# Side-chain changes in a nanobody against GTPase Der

Our target is the KH-like domain of the GTPase Der from Mycoplasmoides gallisepticum.

Here is its sequence: IKISTSLLNDVVQKAHMINQPPIFNGNRLSITYTTQAQGQIPTFVLFCNNPDYLHFSYARYLENKIREAFGLSYVPITLYFKSKN

And here is the starting nanobody, numbered sequentially rather than by an antibody scheme: AVQLQASGGGFVQPGGSLRLSCAASGFTSSIGLMGWFRQAPGKEREFVSYIHLSTGSTYYEDSVKGRFTISRDNSKNTVYLQMNSLRAEDTATYYCAATPRGKFSTRNLLILYWGQGTQVTVSS

Predicted complex (target, then binder):
């Protein structure tokens, strides 16, 4: 399955704006751009300030939002949070 | 590659305690989360607990909250699961698992590194 980058970013950015991630040591995860990587299992690369700020519950929230938006509720998917650096 | 070595299982009476250890070796800088799953005979492998190696943040499956505590020692690349107030229902093979840094999935278990299981048996 292939999802357009513009639709993917719209879903992720809206979900990120609606529910902000937890603050950790004065910092919070900030996601700037999302794209789909090549491969058999749908993999979404979420570029962010620092993948170490990712919290399990927030990652699960974003996974659920992507699944709901694109009809992937029963499909294995992978999220890959990467720093732009 | 990453190798995970779990230890600390054993036989214990209900109400007792055990401490599991999982030592990581190899390319350990690539690990973001470490934790535990368990599998009872005839059942599917189920999530128990995770810890973020960089932040120390923890997460527990509801049935073990308040009884199990996950912790880490980053100088040894090791995580521990302290299991208190053990019940017969906790009897299972416990598997250490690790997730690559930045990767997350609730259903794609192929992204996980797995250790060998360690048996925990709780019986009166």
């Amino acid at each position: 399955i292939k999802i357009s980058t513009s639709l993917l970013n719209d879903v992720v950015q809206k979900a990120h704006m609606i529910n902000q991630p937890p603050i950790f040591n004065g910092n919070r995860l900030s996601i700037t751009y999302t794209t789909q990587a090549q491969g058999q299992i749908p993999t979404f690369v979420l570029f962010c300030n620092n993948p170490d700020y990712l919290h399990f519950s927030y990652a699960r929230y974003l996974e659920n939002k992507i699944r709901e938006a694109f009809g992937l509720s029963y499909v294995p998917i992978t999220l890959y949070f990467k720093s732009k650096n | 590659a990453v190798q995970l070595q779990a230890s600390g299982g054993g036989f214990v009476q209900p109400g007792g305690s055990l401490r599991l250890s999982c030592a990581a070796s190899g390319f350990t800088s690539s690990i973001g989360l470490m934790g535990w799953f368990r599998q009872a005979p005839g059942k599917e492998r189920e999530f128990v607990s995770y810890i973020h190696l960089s932040t120390g943040s923890t997460y527990y499956e509801d049935s073990v909250k308040g009884r199990f505590t996950i912790s880490r020692d980053n100088s040894k690349n090791t995580v521990y699961l302290q299991m208190n107030s053990l019940r017969a229902e906790d009897t299972a093979t416990y598997y250490c698992a690790a997730t690559p840094r930045g990767k997350f999935s609730t259903r794609n278990l192929l992204i996980l590194y797995w250790g060998q299981g360690t048996q925990v048996t709780v019986s009166s």

All the structures and binding effects we discuss are model predictions, not experimental findings.

## 1. Tyrosine in place of Arg101

We begin in the binder's CDR3 loop, where Arg101 forms a salt bridge with the target's Asp52. With tyrosine there, the predicted association is disfavored relative to the parent sequence, meaning our best design so far. The variant has no reliable bound pose, and losing the charge pair is the likely cost.

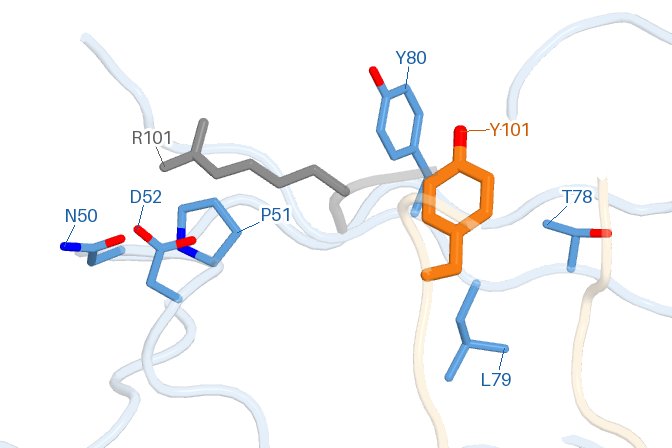
Tyrosine (orange) in place of Arg101 (gray), overlaid on the parent's pose, with target residues including Asn50, Pro51 and Asp52 in blue. Dashes in these pictures mark polar contacts in a single prediction; the description keeps to bonds found in a majority of the models.

## 2. Phenylalanine in place of Asn108

Asn108, also in CDR3, rests against the target's Ile41 and hydrogen-bonds to its Thr78. Built from the parent sequence, the phenylalanine variant is predicted to be the weaker binder. Its placement is uncertain, but a bulky ring cannot supply that hydrogen bond, which may explain the drop.

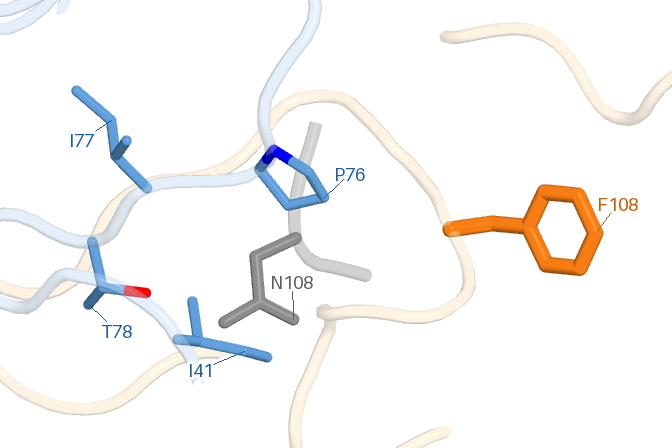
Phenylalanine in place of Asn108, overlaid on the parent's pose near target Ile41 and Thr78.

## 3. Leucine in place of Phe104

In CDR3, Phe104 lies against the target's Phe56, Ala59, Arg60 and Glu63, while its backbone pairs with target Leu79. We evaluate leucine here, and the predicted effect on binding is unfavorable. No dependable pose emerges. Since leucine is also hydrophobic, that property alone seems insufficient.

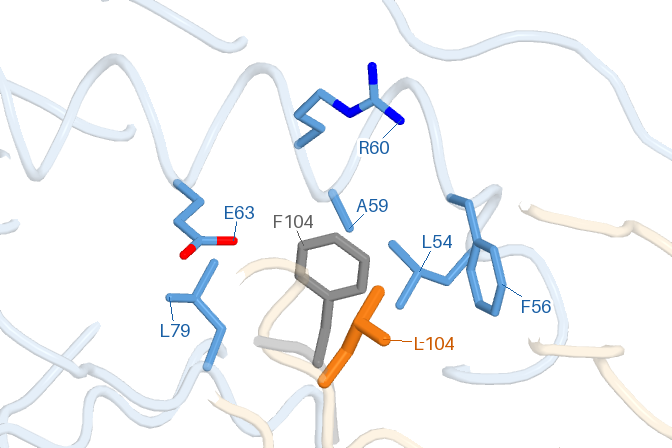
Leucine in place of Phe104, among target Phe56, Ala59, Arg60 and Glu63.

## 4. Glutamine in place of Arg107

The binder's Arg107, in CDR3, touches the target's Arg67, putting two positive charges close together. For the binder carrying glutamine, the modelled association is disfavored relative to the parent sequence. You might expect relief from repulsion to help, and without a trustworthy pose, the contacts don't explain why it fails to.

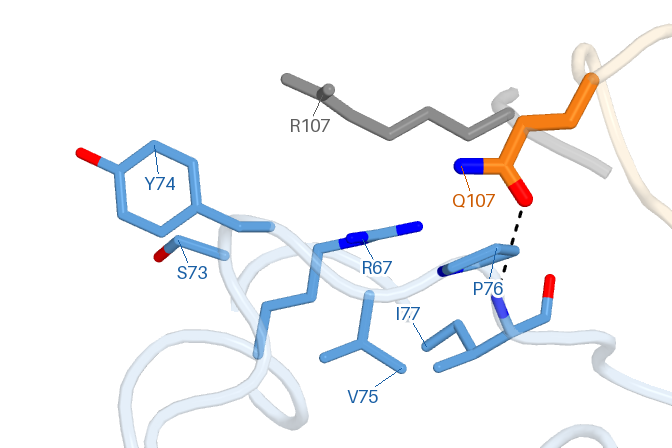
Glutamine in place of Arg107, near target Arg67, Val75 and Pro76.

## 5. Phenylalanine in place of Arg107

Now we give that same neighbor of target Arg67 an aromatic ring. The phenylalanine variant is expected to bind more weakly than the parent sequence, and it cannot be placed with confidence. With both neutral replacements losing, arginine may offer reach or hydrogen bonding that outweighs the repulsion.

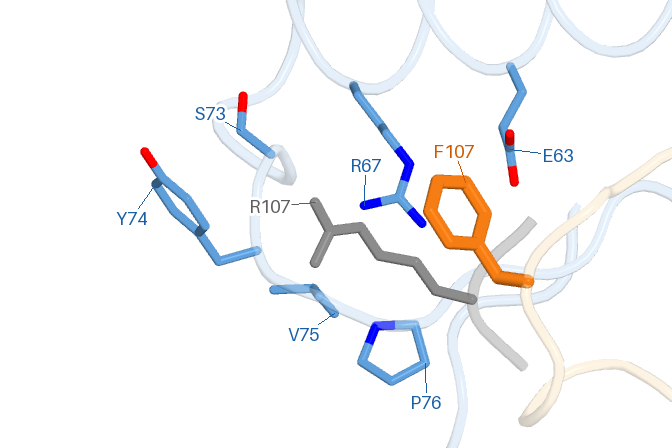
Phenylalanine in place of Arg107, overlaid on the parent's pose near target Arg67 and Tyr74.

## 6. Proline in place of Gly102

Gly102 of CDR3 makes a backbone-to-backbone hydrogen bond with Phe81, on a target strand. We try proline, and the computed call is strongly unfavorable. There is no clear pose to inspect, but proline lacks an amide hydrogen and restricts the backbone, and either could disrupt the pairing.

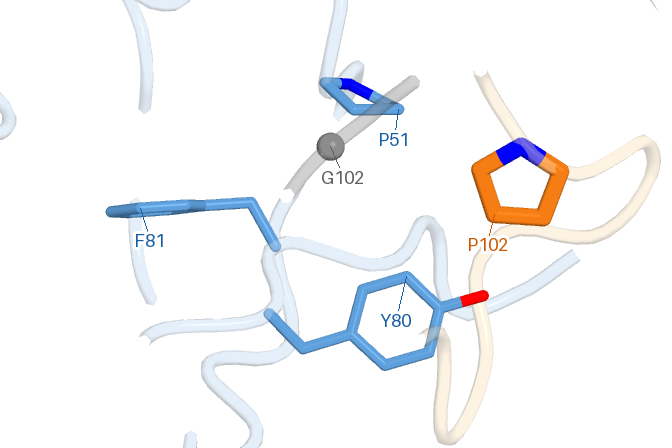
Proline in place of Gly102, overlaid on the parent's pose near target Tyr80 and Phe81.

## 7. Methionine in place of Leu33

Over in CDR1, Leu33 only grazes the target's Phe56. For the binder carrying methionine, the predicted association is favored over the parent sequence, so we carry this change forward. Methionine also just brushes Phe56. Its flexibility may allow an easier fit, though the contacts don't account for the gain.

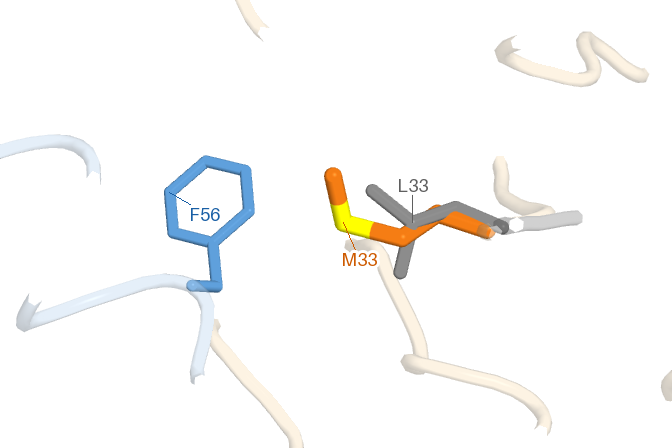
Methionine in place of Leu33, beside target Phe56.

## 8. Leucine in place of Phe104, alongside Met33

In the new parent sequence, Phe104 still meets target Phe56, Ala59, Arg60 and Glu63 and pairs with Leu79. The leucine variant built from it is predicted to be the weaker binder by far. Again it has no settled pose, suggesting that leucine's shape suits this site poorly in either background.

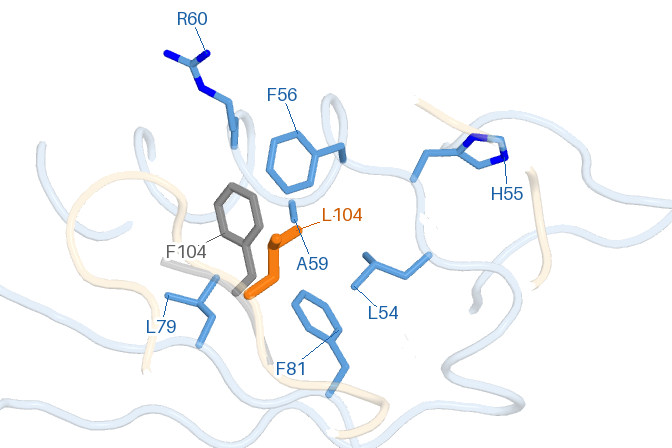
Leucine in place of Phe104, with target Phe56, Arg60, Leu79 and Phe81.

## 9. Serine in place of Asn108

We return to the binder's Asn108, which contacts target Ile41 and Thr78, and evaluate serine. The prediction for binding is strongly unfavorable, and the bound arrangement is unresolved. Serine is polar but shorter, so it may be unable to reach both partners as asparagine does.

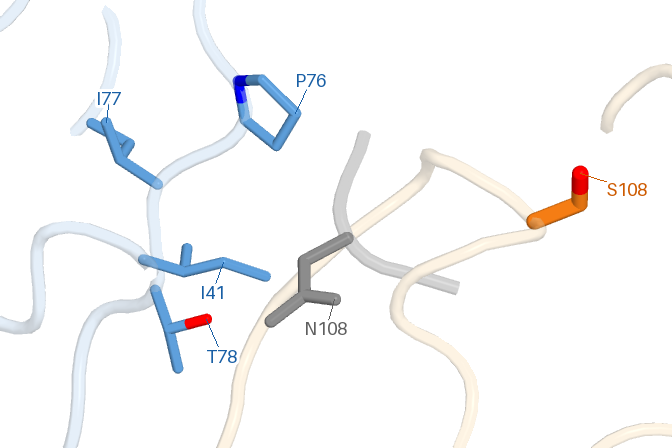
Serine in place of Asn108, overlaid on the parent's pose near target Ile41 and Thr78.

## 10. Leucine in place of Thr55

Thr55, in CDR2, nestles against the target's Phe24, Tyr53 and His55. With leucine, the modelled association is on par with the parent sequence, and we keep threonine. Leucine touches the same residues, while the binder's His52 gains a hydrogen bond to the backbone of target Asp52. Apparently either side chain covers this aromatic patch adequately.

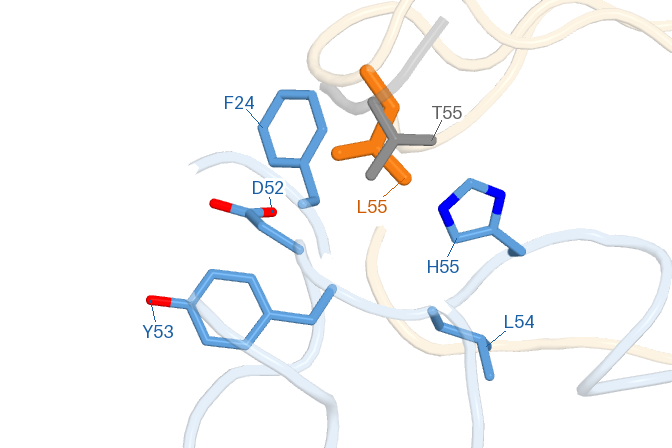
Leucine in place of Thr55, against target Phe24, Tyr53 and His55.

## 11. Serine in place of Phe104

This round replaces the binder's ring beside target Phe56, Ala59, Arg60 and Glu63 with a small polar group. The serine variant is predicted to be a much weaker binder than the parent sequence. No convincing pose appears; presumably serine offers too little nonpolar surface for this site.

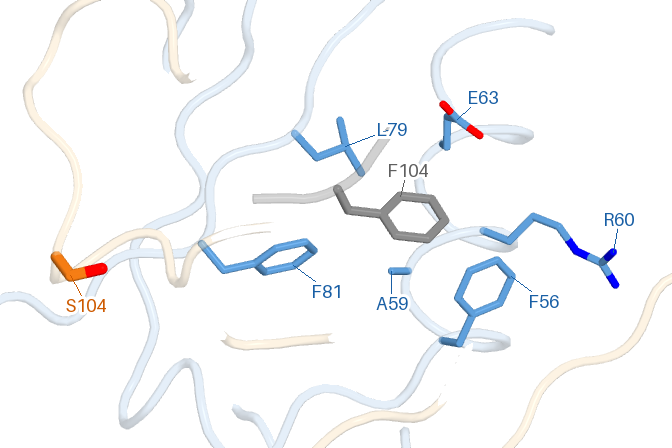
Serine in place of Phe104, overlaid on the parent's pose near target Phe56, Leu79 and Phe81.

## 12. Serine in place of Leu110

Leu110 of CDR3 makes only glancing contact with the target's Ile41. We evaluate serine, and the computed call on binding is favorable, so it joins Met33 in the parent sequence. Ser110 has no persistent target contact. The benefit may be indirect, perhaps from removing a poorly buried hydrophobic group or letting the loop settle.

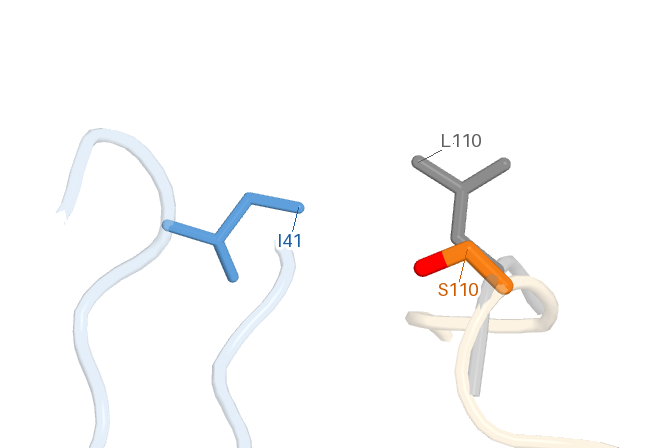
Serine in place of Leu110, near target Ile41.

## 13. Isoleucine in place of Ser57

In CDR2, Ser57 touches and hydrogen-bonds to the target's His55. For the binder carrying isoleucine, the predicted association is level with the parent sequence, so serine stays. Isoleucine lies against target Phe24 and His55, but the hydrogen bond goes, as does one from binder Ser54 to the backbone of target Asp52. Added packing and lost bonds plausibly cancel.

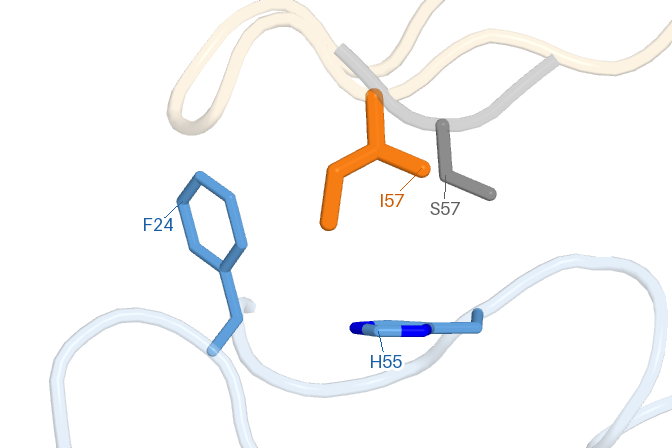
Isoleucine in place of Ser57, beside target Phe24 and His55.

## 14. Histidine in place of Thr106

Thr106 of CDR3 sits against the target's helical Arg60 and Glu63, hydrogen-bonding to Glu63 through both backbone and side chain. The histidine variant is modelled as a far weaker binder than the parent sequence. Histidine touches and bonds to Arg60 but lets go of Glu63. The binder's Arg107 and Ile111 also lose target Arg67 and Thr78, respectively, so the larger ring probably displaces the loop.

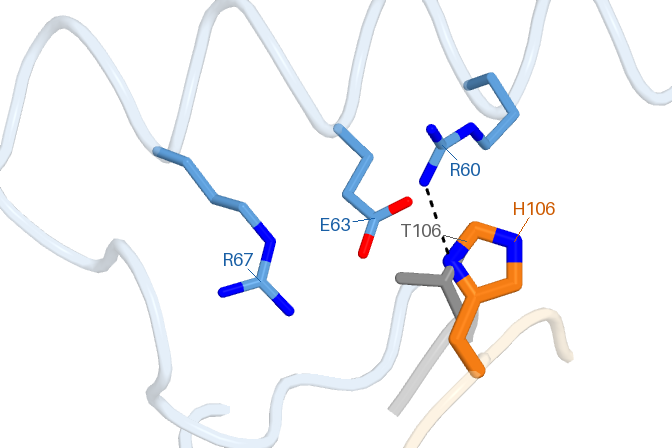
Histidine in place of Thr106, with target Arg60, Glu63 and Arg67.

## 15. Leucine in place of Gly102

Back at the binder's Gly102, the backbone partner of target Phe81, we evaluate leucine. The predicted effect is strongly unfavorable, with no reliable pose. Unlike proline, leucine keeps its amide hydrogen, so we can infer that glycine's small size or backbone freedom matters here.

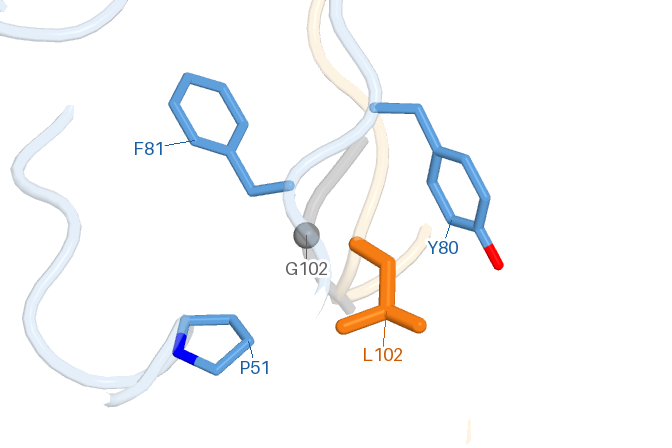
Leucine in place of Gly102, near target Pro51, Tyr80 and Phe81.

## 16. Tryptophan in place of Tyr59

Tyr59, in CDR2, leans on the target's Phe56 and hydrogen-bonds to its Arg60. With tryptophan, the computed association is favored over the parent sequence, and we keep the change. Tryptophan gives up the hydrogen bond and lies against both residues. Its broader ring likely suits a surface made of an aromatic side chain and an arginine.

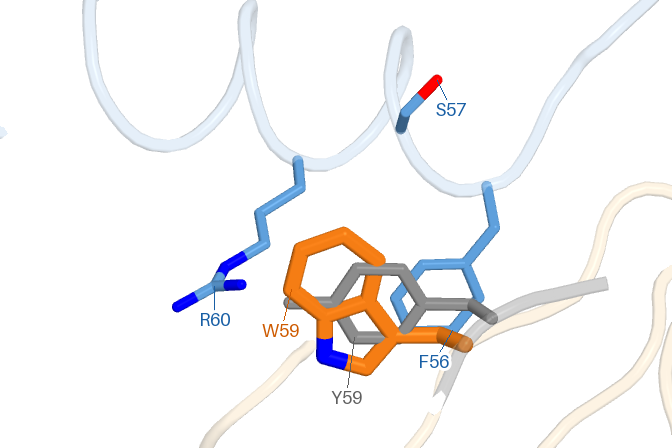
Tryptophan in place of Tyr59, beside target Phe56 and Arg60.

## 17. Valine in place of Phe104

The binder's Phe104 still contacts target Phe56, Ala59, Arg60 and Glu63, with its backbone bonded to Leu79. We build the valine variant from the parent sequence, and it is predicted to be the stronger binder, so valine goes forward.

Val104 keeps the backbone bond and fits against target Phe56 and Phe81. The binder's His52 gains contact with Phe56 and a hydrogen bond to the backbone of target Pro51. Binder Ser105 now touches target Thr78, although binder Thr106 loses its hold on Glu63. Compact, beta-branched valine may suit strand pairing better than leucine or serine does. But those were tried before Ser110 and Trp59 arrived, so background could matter too.

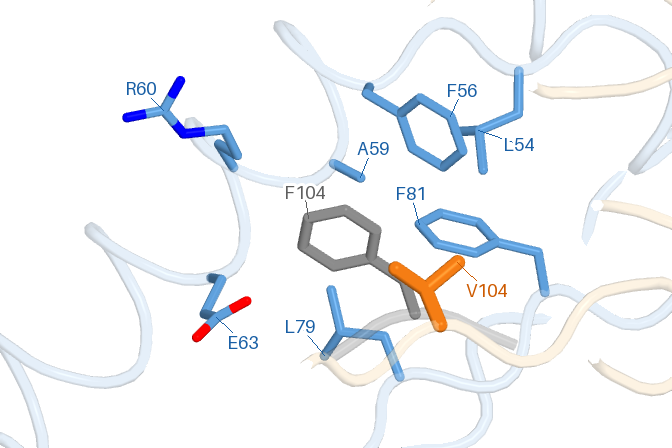
Valine in place of Phe104, among target Phe56, Leu79 and Phe81.

## 18. Tyrosine in place of Arg101, alongside Val104

The binder's Arg101 now hydrogen-bonds to target Asn50 and touches Pro51, besides its salt bridge with Asp52. We evaluate tyrosine again, and the computed call is strongly unfavorable. The variant cannot be placed reliably, and this acidic spot still appears to want a long, positive side chain.

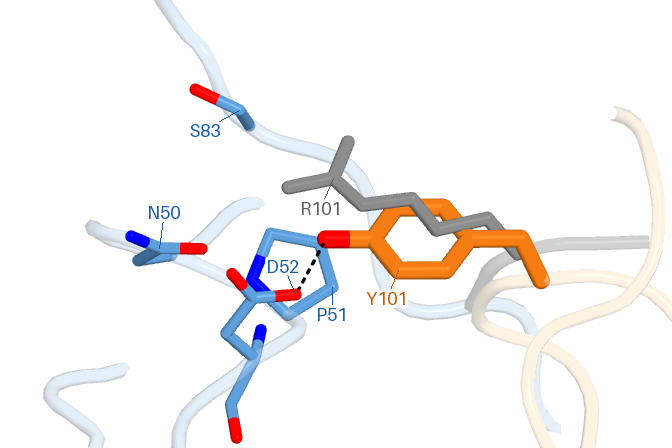
Tyrosine in place of Arg101, near target Asn50, Pro51 and Asp52.

## 19. Tyrosine in place of Trp59

Here we restore tyrosine where the binder's Trp59 covers target Phe56 and Arg60. The predicted association is heavily disfavored relative to the parent sequence. Tyrosine reaches only Phe56, and binder Arg107 loses a hydrogen bond to the backbone of target Val75. That supports the idea that the larger ring helps seat the binder.

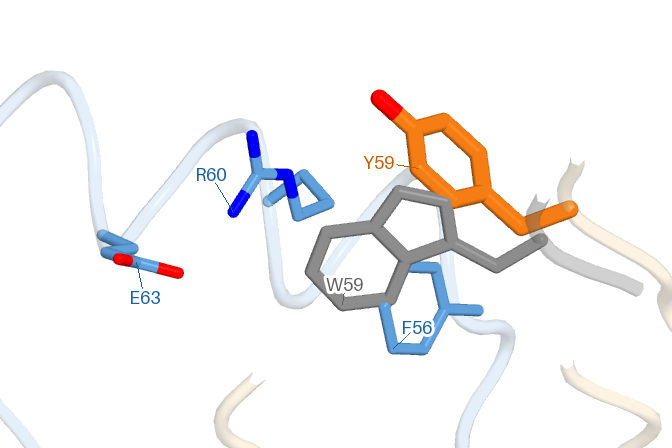
Tyrosine in place of Trp59, with target Phe56, Arg60 and Glu63.

## What this target wants from a binder

The best design comes from round 17 and carries Met33, Trp59, Val104 and Ser110. It is predicted to bind far better than the start, with a confidently modelled interface.

Here is its sequence: AVQLQASGGGFVQPGGSLRLSCAASGFTSSIGMMGWFRQAPGKEREFVSYIHLSTGSTWYEDSVKGRFTISRDNSKNTVYLQMNSLRAEDTATYYCAATPRGKVSTRNLSILYWGQGTQVTVSS

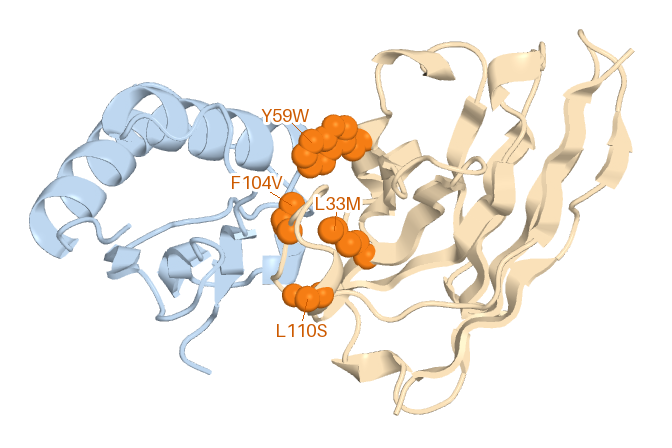
The whole final complex, with the target pale blue, the binder pale orange and the side chains that differ from the start as orange spheres.

So what should you take away? The predictions favor a CDR3 that pairs its backbone with the target strand at Leu79 and Phe81, using glycine at binder position 102 and compact, hydrophobic valine at 104. They also favor surrounding the target's Phe56 with the binder's Met33, Tyr50, His52, Val104 and Trp59, whose broad ring reaches target Arg60 as well.

Around that core, the preferred contacts are polar: binder Arg101 with target Asp52, binder Asn108 with target Thr78, and binder Arg107 with the backbone of target Val75, despite the nearby like charge. Binder positions 55 and 57 accept the larger hydrophobic residues tried without benefit, and 110 does better with serine than leucine.

On the binder, the predictions advise against replacing either arginine with the neutral residues tried, crowding or constraining Gly102, exchanging Asn108 for serine or phenylalanine, putting leucine or serine at 104 or histidine at 106, and shrinking the ring at 59.